Biochemist: The target is a DUF488 family protein from Actinomycetes, and the binder is a 65-residue minibinder.

Target sequence: MASREGGGPRPDVRVRRVHDPPEDGGGARVLVDRLWPRGMAKDRARLDAWLREVAPSPELRRWYGHDPARFEEFSARYRAELDGRDGAPPEAAEALERLRACAAEGPLTLLTATRDTDRGHVAVLADLLTRRP

Starting binder: GLTEKRKAELRKWARITATDILILRGPGQFEPYKQANIDYMGFSKAETALAKEVMYAVKADWLAQ

Backbone model:
Amino acid sequence: MASREGGGPRPDVRVRRVHDPPEDGGGARVLVDRLWPRGMAKDRARLDAWLREVAPSPELRRWYGHDPARFEEFSARYRAELDGRDGAPPEAAEALERLRACAAEGPLTLLTATRDTDRGHVAVLADLLTRRP
Amino acid sequence: GLTEKRKAELRKWARITATDILILRGPGQFEPYKQANIDYMGFSKAETALAKEVMYAVKADWLAQ
Repeated sequence: MASREGGGPRPDVRVRRVHDPPEDGGGARVLVDRLWPRGMAKDRARLDAWLREVAPSPELRRWYGHDPARFEEFSARYRAELDGRDGAPPEAAEALERLRACAAEGPLTLLTATRDTDRGHVAVLADLLTRRP
Repeated sequence: GLTEKRKAELRKWARITATDILILRGPGQFEPYKQANIDYMGFSKAETALAKEVMYAVKADWLAQ
């Protein structure tokens, strides 16, 4: 067996809304929003963790306002926050590393209350977590 | 009963959370102890009372700006 085979399999990272029912095989269920979703009971959410520190800064999210014309800039600024740049607190980068550890151990489901997940922070996270460093 | 270390942790949490609510939802939707994240955290009554006190102090400062 060649000891220099490439990296391991690509992580199984899924994006779901926190309101969606849990699914078999989804692995760790991690909420990645800054605030707890309105009207969501703890026992309904069935989280393994709530990792609010990985969410975009409140200022960045307010600026974005889910304006599609701003998504590319939002994505770049959010990646910079996750990389510890632009004055971001170190907790964001540390939280991303915790997500990488979860994804390395098995499937990971990122949960959000955001309606448009394709143009939300969870899309940026899923891309970061499924790409090799 | 709360230790000084625990009080400091709660004050920090409460300041961050109140500021987040004010930025993300505005002062008109400021319902800090109705935020399910307090229930998720499993705070005792004493912890909830301290968190609420701090969070309303943050809102008062925000409105005075």

What does the site look like?

Structural biologist: Target loops supply R34, L35, W36, P37, R38 and W50, and helices add K42, R52, P58, E59, R61 and R62. The surface mixes hydrophobic side chains with many positive charges. All structures and binding effects here are a prediction model's presumably reasonable guesses, not measurements.

Biochemist: Each variant is made from the best design so far, the parent. What does I23→W do in the binder's first helix?

Structural biologist: The modelled interaction gets weaker. I23 rests against target P58, E59 and R62, and tryptophan meets the same residues. The larger ring finds no new partner, though the contacts alone don't explain the loss.

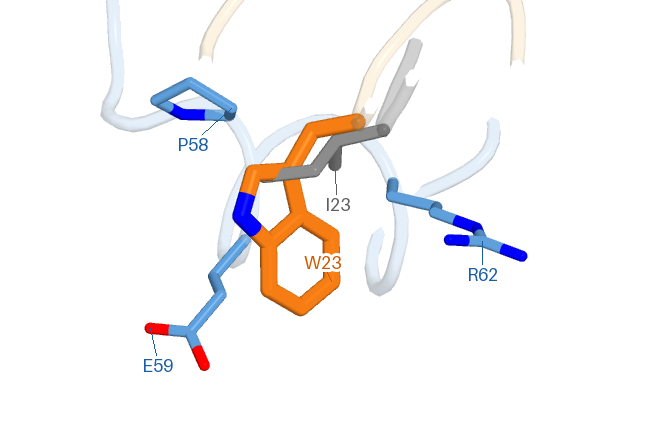
Binder I23→W beside target P58, E59 and R62, with the old side chain gray, the new one orange and target residues blue. Throughout, dashed lines are the polar contacts of just the one model drawn; the discussion ignores those that don't recur across predictions.

Biochemist: What about D20→M?

Structural biologist: That is expected to reduce affinity sharply. D20 lies against target R34 and forms salt bridges with both R34 and R52. With methionine, the binder has no reliable placement, plausibly because a neutral side chain cannot pair with those arginines.

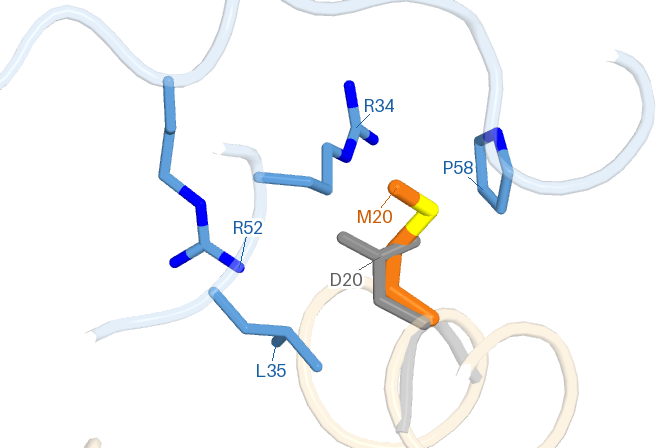
Binder D20→M, overlaid on the parent's pose, with target R34, L35, R52 and P58.

Biochemist: And L24→F together with Q35→S?

Structural biologist: The predicted effect is strongly negative. Binder L24 nestles among target R34, L35, P58 and R61, while binder Q35 touches target L35 and hydrogen-bonds to the W36 backbone. The variant's pose is uncertain. Phenylalanine may be too bulky or serine too short, but their effects can't be separated.

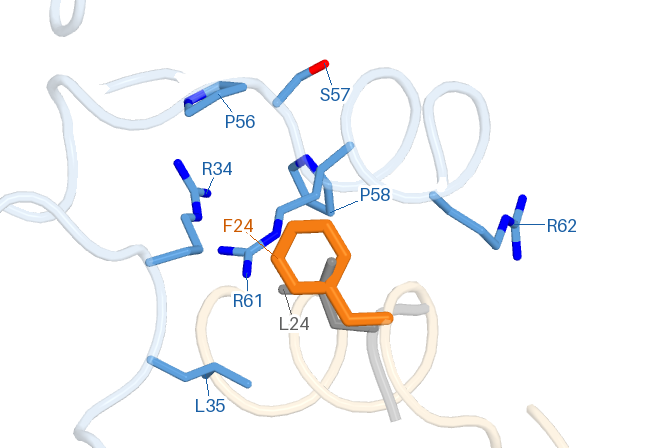
Binder L24→F, superimposed on the parent's pose, near target R34, L35, P58 and R61.

Biochemist: How does L24→H fare with N37→F?

Structural biologist: It is expected to be a much weaker binder, and no dependable pose emerges. Histidine puts a polar ring where leucine makes nonpolar contacts, and phenylalanine adds bulk where binder N37 meets target W36 and W50. Either could disturb the fit.

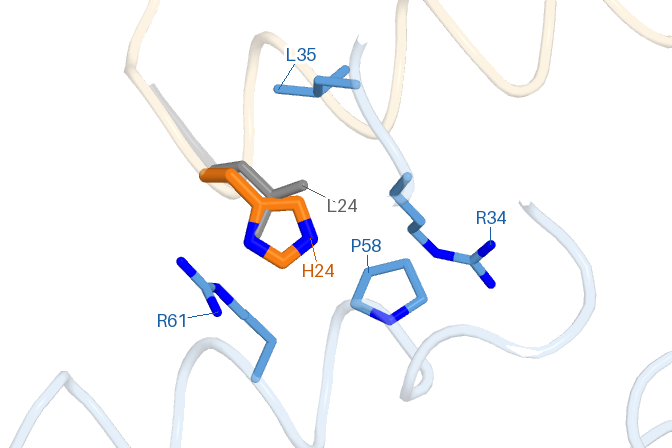
Binder L24→H with target R34, L35, P58 and R61.

Biochemist: What happens with L24→R alone?

Structural biologist: The modelled interaction gets much weaker, and the binder can't be placed with confidence. Arginine would bring positive charge near target R34 and R61 while giving up leucine's packing. A preference for a compact aliphatic side chain would fit all three replacements, although only this one isolates the position.

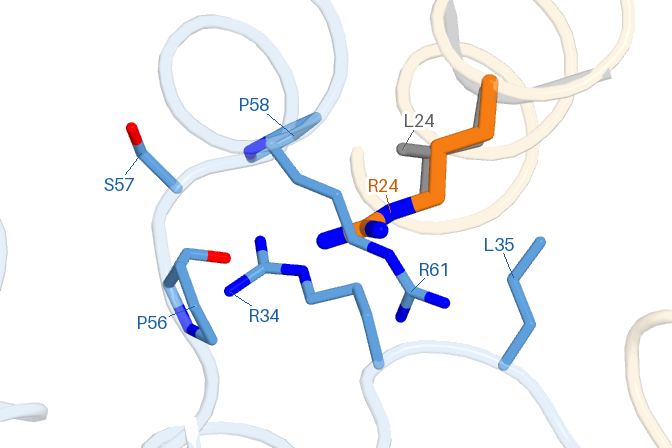
Binder L24→R, laid over the parent's pose, among target R34, L35, P58 and R61.

Biochemist: What about Q29→E with Y40→R?

Structural biologist: Together they are expected to reduce affinity greatly. In the parent, loop residue Q29 hydrogen-bonds to target R38, and Y40 in the second helix lies against target W36, K42 and W50. The variant has no trustworthy pose. Trading an aromatic ring for a positive charge beside a lysine seems costly, but the glutamate may contribute too.

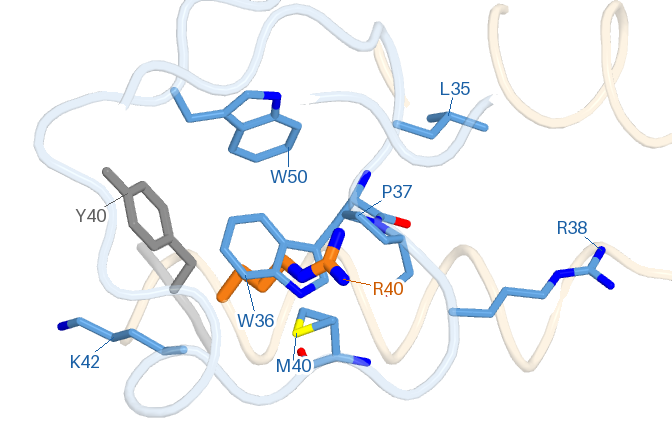
Binder Y40→R, overlaid on the parent's pose, near target W36, K42 and W50.

Biochemist: And N37→L, in the second helix?

Structural biologist: The predicted effect is negative. Leucine keeps asparagine's contacts with target W36 and W50, but the surroundings shift. Binder P32 and Y33 now reach target R38, Y33 also meets target L35, and the charge of binder R25 is no longer close to that of R38. Meanwhile, binder I21 loses target L35, and binder Q35 loses its hydrogen bond to the W36 backbone. Those losses may outweigh the gains.

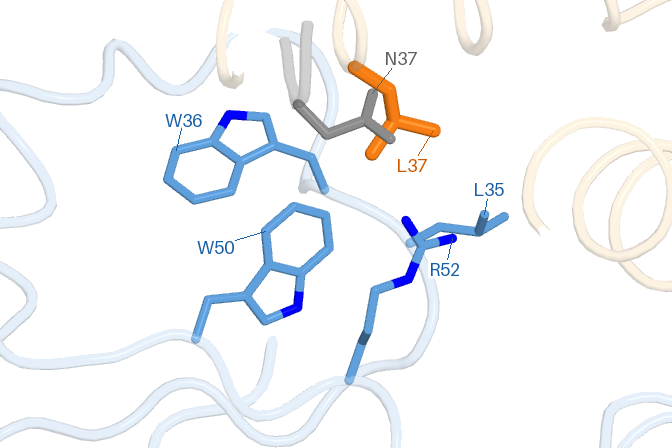
Binder N37→L with target L35, W36, W50 and R52.

Biochemist: What comes of D20→Y plus Y40→A?

Structural biologist: A far weaker binder is expected, with no convincing placement. Tyrosine cannot reproduce D20's salt bridges to target R34 and R52, and alanine removes the ring that lies against the target's tryptophans. Both are plausible causes. The starting design is still the parent.

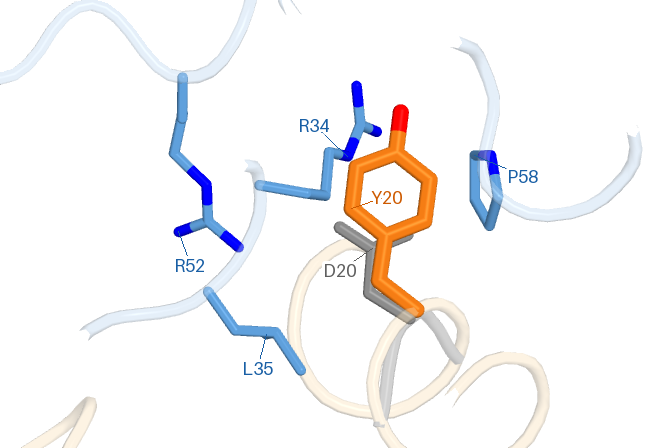
Binder D20→Y, superimposed on the parent's pose, with target R34, L35, R52 and P58.

Biochemist: What does R25→Y do in the first helix?

Structural biologist: The modelled interaction gets stronger, and this variant becomes the parent. Binder R25 touches target L35 and R38, which puts two positive charges close together. Tyrosine keeps the L35 contact and presumably relieves the repulsion, while binder P32 and Y33 settle against R38. Binder Q35 loses its hydrogen bond to the target W36 backbone, but binder N37 makes one in this new parent.

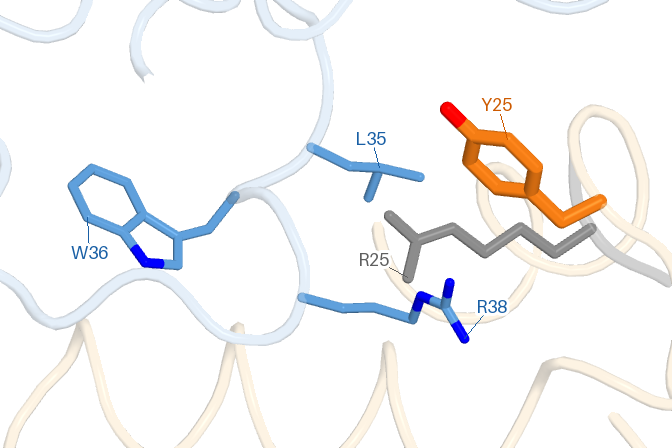
Binder R25→Y beside target L35, W36 and R38.

Biochemist: With Y25 carried forward, what about D20→E and N37→E?

Structural biologist: The predicted effect is large and negative. E20 keeps the salt bridges to target R34 and R52 but loses the L35 contact that D20 has in this parent. E37 retains the hydrogen bond to target W36, shifts its packing from W36 to L35 and pairs with R52, while binder T17 loses its hydrogen bond to R52. Geometry around that arginine may matter more than an added salt bridge, though neither substitution is isolated.

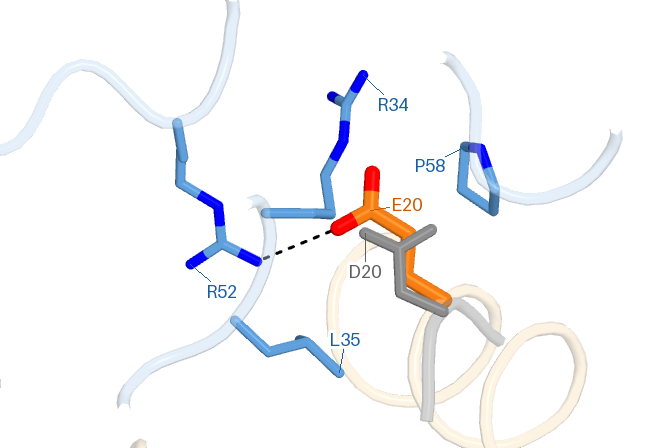
Binder D20→E with target R34, L35, R52 and P58.

Biochemist: And I21→L with W62→D?

Structural biologist: That pair is expected to reduce affinity. Leucine still touches target L35, as isoleucine does, but binder D20 loses its contact there. Binder W62, in the third helix, only grazes target R62, and aspartate has no lasting partner. Altered packing near L35 or a change within the binder itself could be responsible.

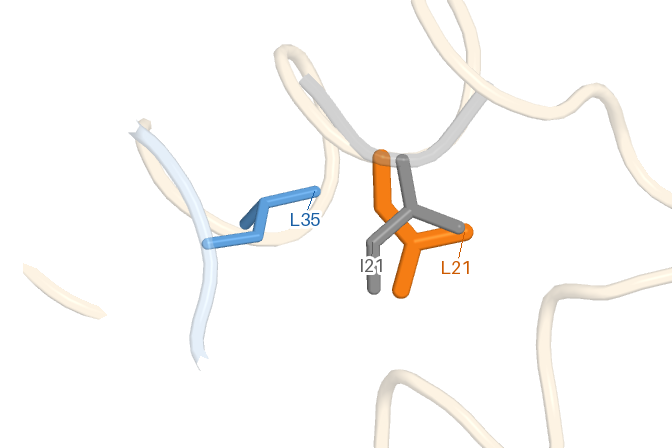
Binder I21→L beside target L35.

Biochemist: How does N37→L behave in the Y25 parent?

Structural biologist: Here the modelled interaction gets much weaker. Leucine lies against target W36 and W50, but its side chain cannot make asparagine's hydrogen bond to the W36 backbone. In both backgrounds, then, this substitution comes with a lost hydrogen bond to that backbone, which suggests that hydrophobic contact is a poor replacement.

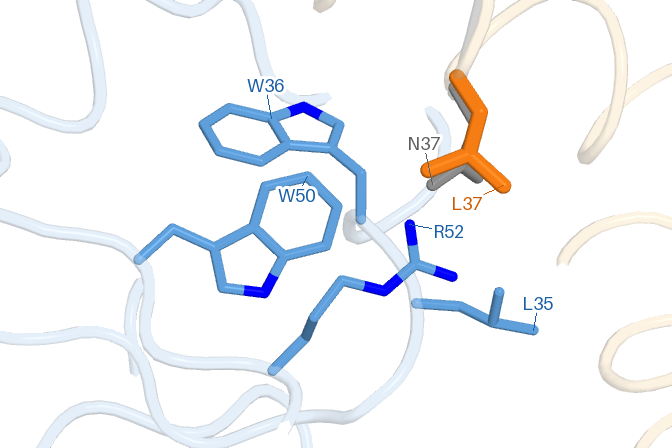
Binder N37→L near target L35, W36, W50 and R52.

Biochemist: What about I21→Y?

Structural biologist: It is expected to be a much weaker binder. Isoleucine sits against target L35, whereas tyrosine only brushes it, and binder D20 loses its L35 contact again. Both replacements at position 21 share that loss, so isoleucine's shape may help seat this part of the helix.

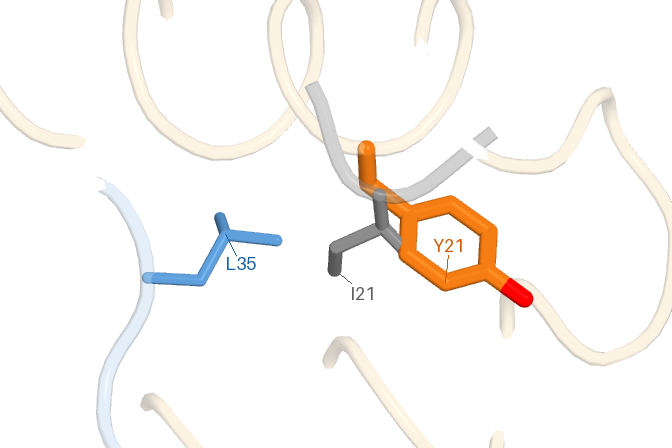
Binder I21→Y beside target L35.

Biochemist: And I16→V combined with A36→L?

Structural biologist: The predicted effect is strongly negative. Binder position 16 only skims target R34 and R52 with either side chain. Binder A36 lightly touches target W36, P37 and R38, while leucine makes fuller contact with W36 and R38, and binder Y40 gains a backbone hydrogen bond with target K42. These apparent gains don't explain the result.

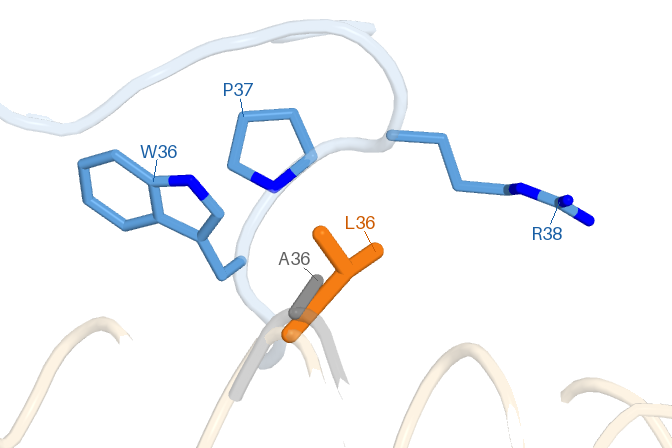
Binder A36→L with target W36, P37 and R38.

Biochemist: What does Y33→Q do in the second helix?

Structural biologist: It is expected to reduce affinity substantially. Y33 rests on target R38, while glutamine makes only glancing contact with W36 and R38. An aromatic ring offers arginine a broad face to lie against, and losing that surface is a likely cause.

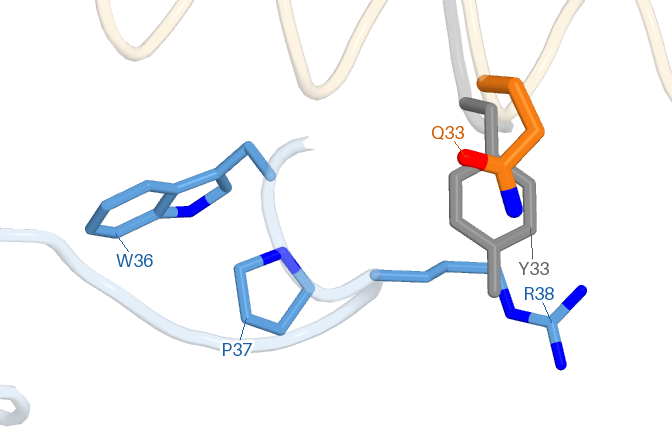
Binder Y33→Q with target W36, P37 and R38.

Biochemist: How does T17→E fare, in the first helix?

Structural biologist: The modelled interaction gets weaker, so the parent stays as it is. Threonine's hydrogen bond to target R52 becomes a salt bridge, but binder D20 loses both its own bridge to R52 and its contact with target L35. The two acids may compete for one arginine.

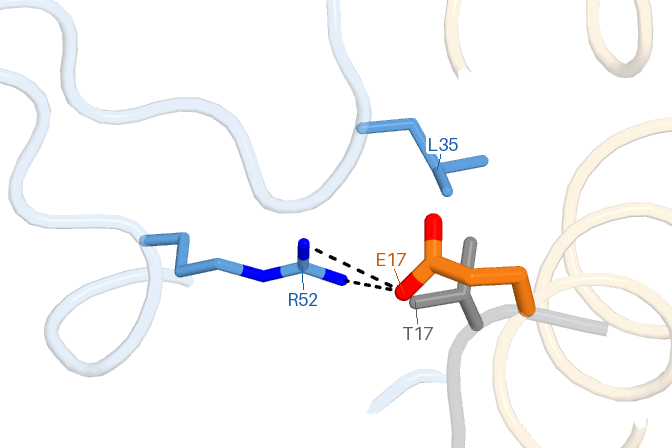
Binder T17→E with target L35 and R52.

Biochemist: And Y33→W with G42→E?

Structural biologist: That combination is expected to enhance affinity, and it becomes the parent. W33 keeps the contact with target R38 and extends to L35 and P37. In a binder loop, G42 has no consistent partner, whereas E42 forms a salt bridge with target K42. Binder A36 also gains contact with target R38, and binder N37 with target L35. The wider ring and the charge pair could both help, so neither gets sole credit.

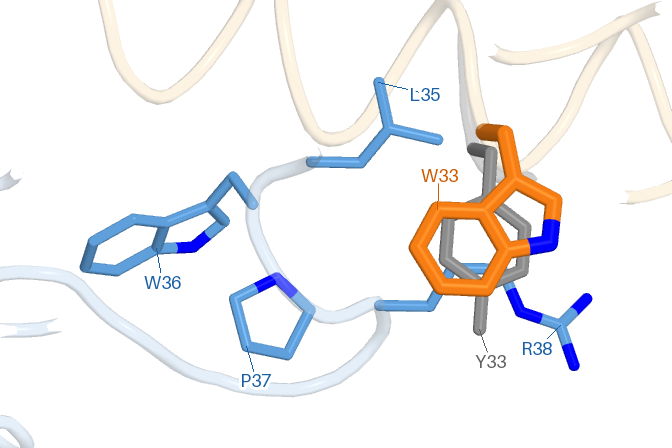
Binder Y33→W with target L35, W36, P37 and R38.

Biochemist: Which design is best overall?

Structural biologist: The one carrying R25→Y, Y33→W and G42→E. It is expected to be a much stronger binder than the start, and its interface is predicted with confidence.

Final binder: GLTEKRKAELRKWARITATDILILYGPGQFEPWKQANIDYMEFSKAETALAKEVMYAVKADWLAQ

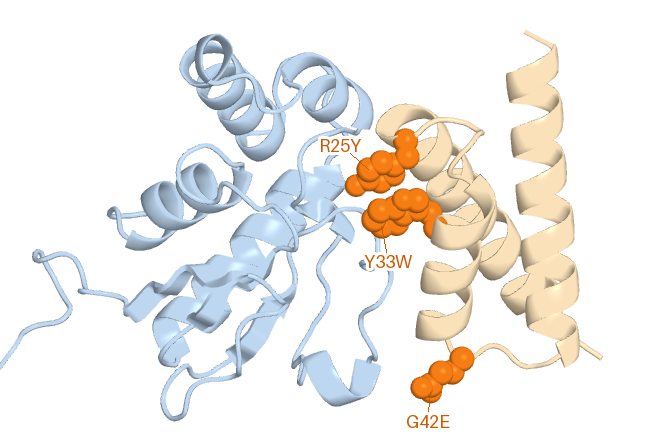
The final complex, with the target pale blue, the binder pale orange and side chains that differ from the start as orange spheres.

Biochemist: What does this target want from a binder?

Structural biologist: On the binder's first helix, the predictions favor aspartate at 20 pairing with target R34 and R52, supported by the binder's neutral T17. They favor aliphatic I21, I23 and L24 over the patch around target L35 and P58, and an uncharged tyrosine at 25. On the second helix, they favor an aromatic at 33 against target R38 and asparagine at 37 bonding to the W36 backbone. Binder Y40 against the target's tryptophans, a small residue at 36 and an acid at 42 also fit, though that evidence comes from paired substitutions.

The predictions disfavor positive charge beside the target's arginines, bulky rings in place of the first helix's aliphatic contacts, and extra acids around target R52 that may disturb its existing partners.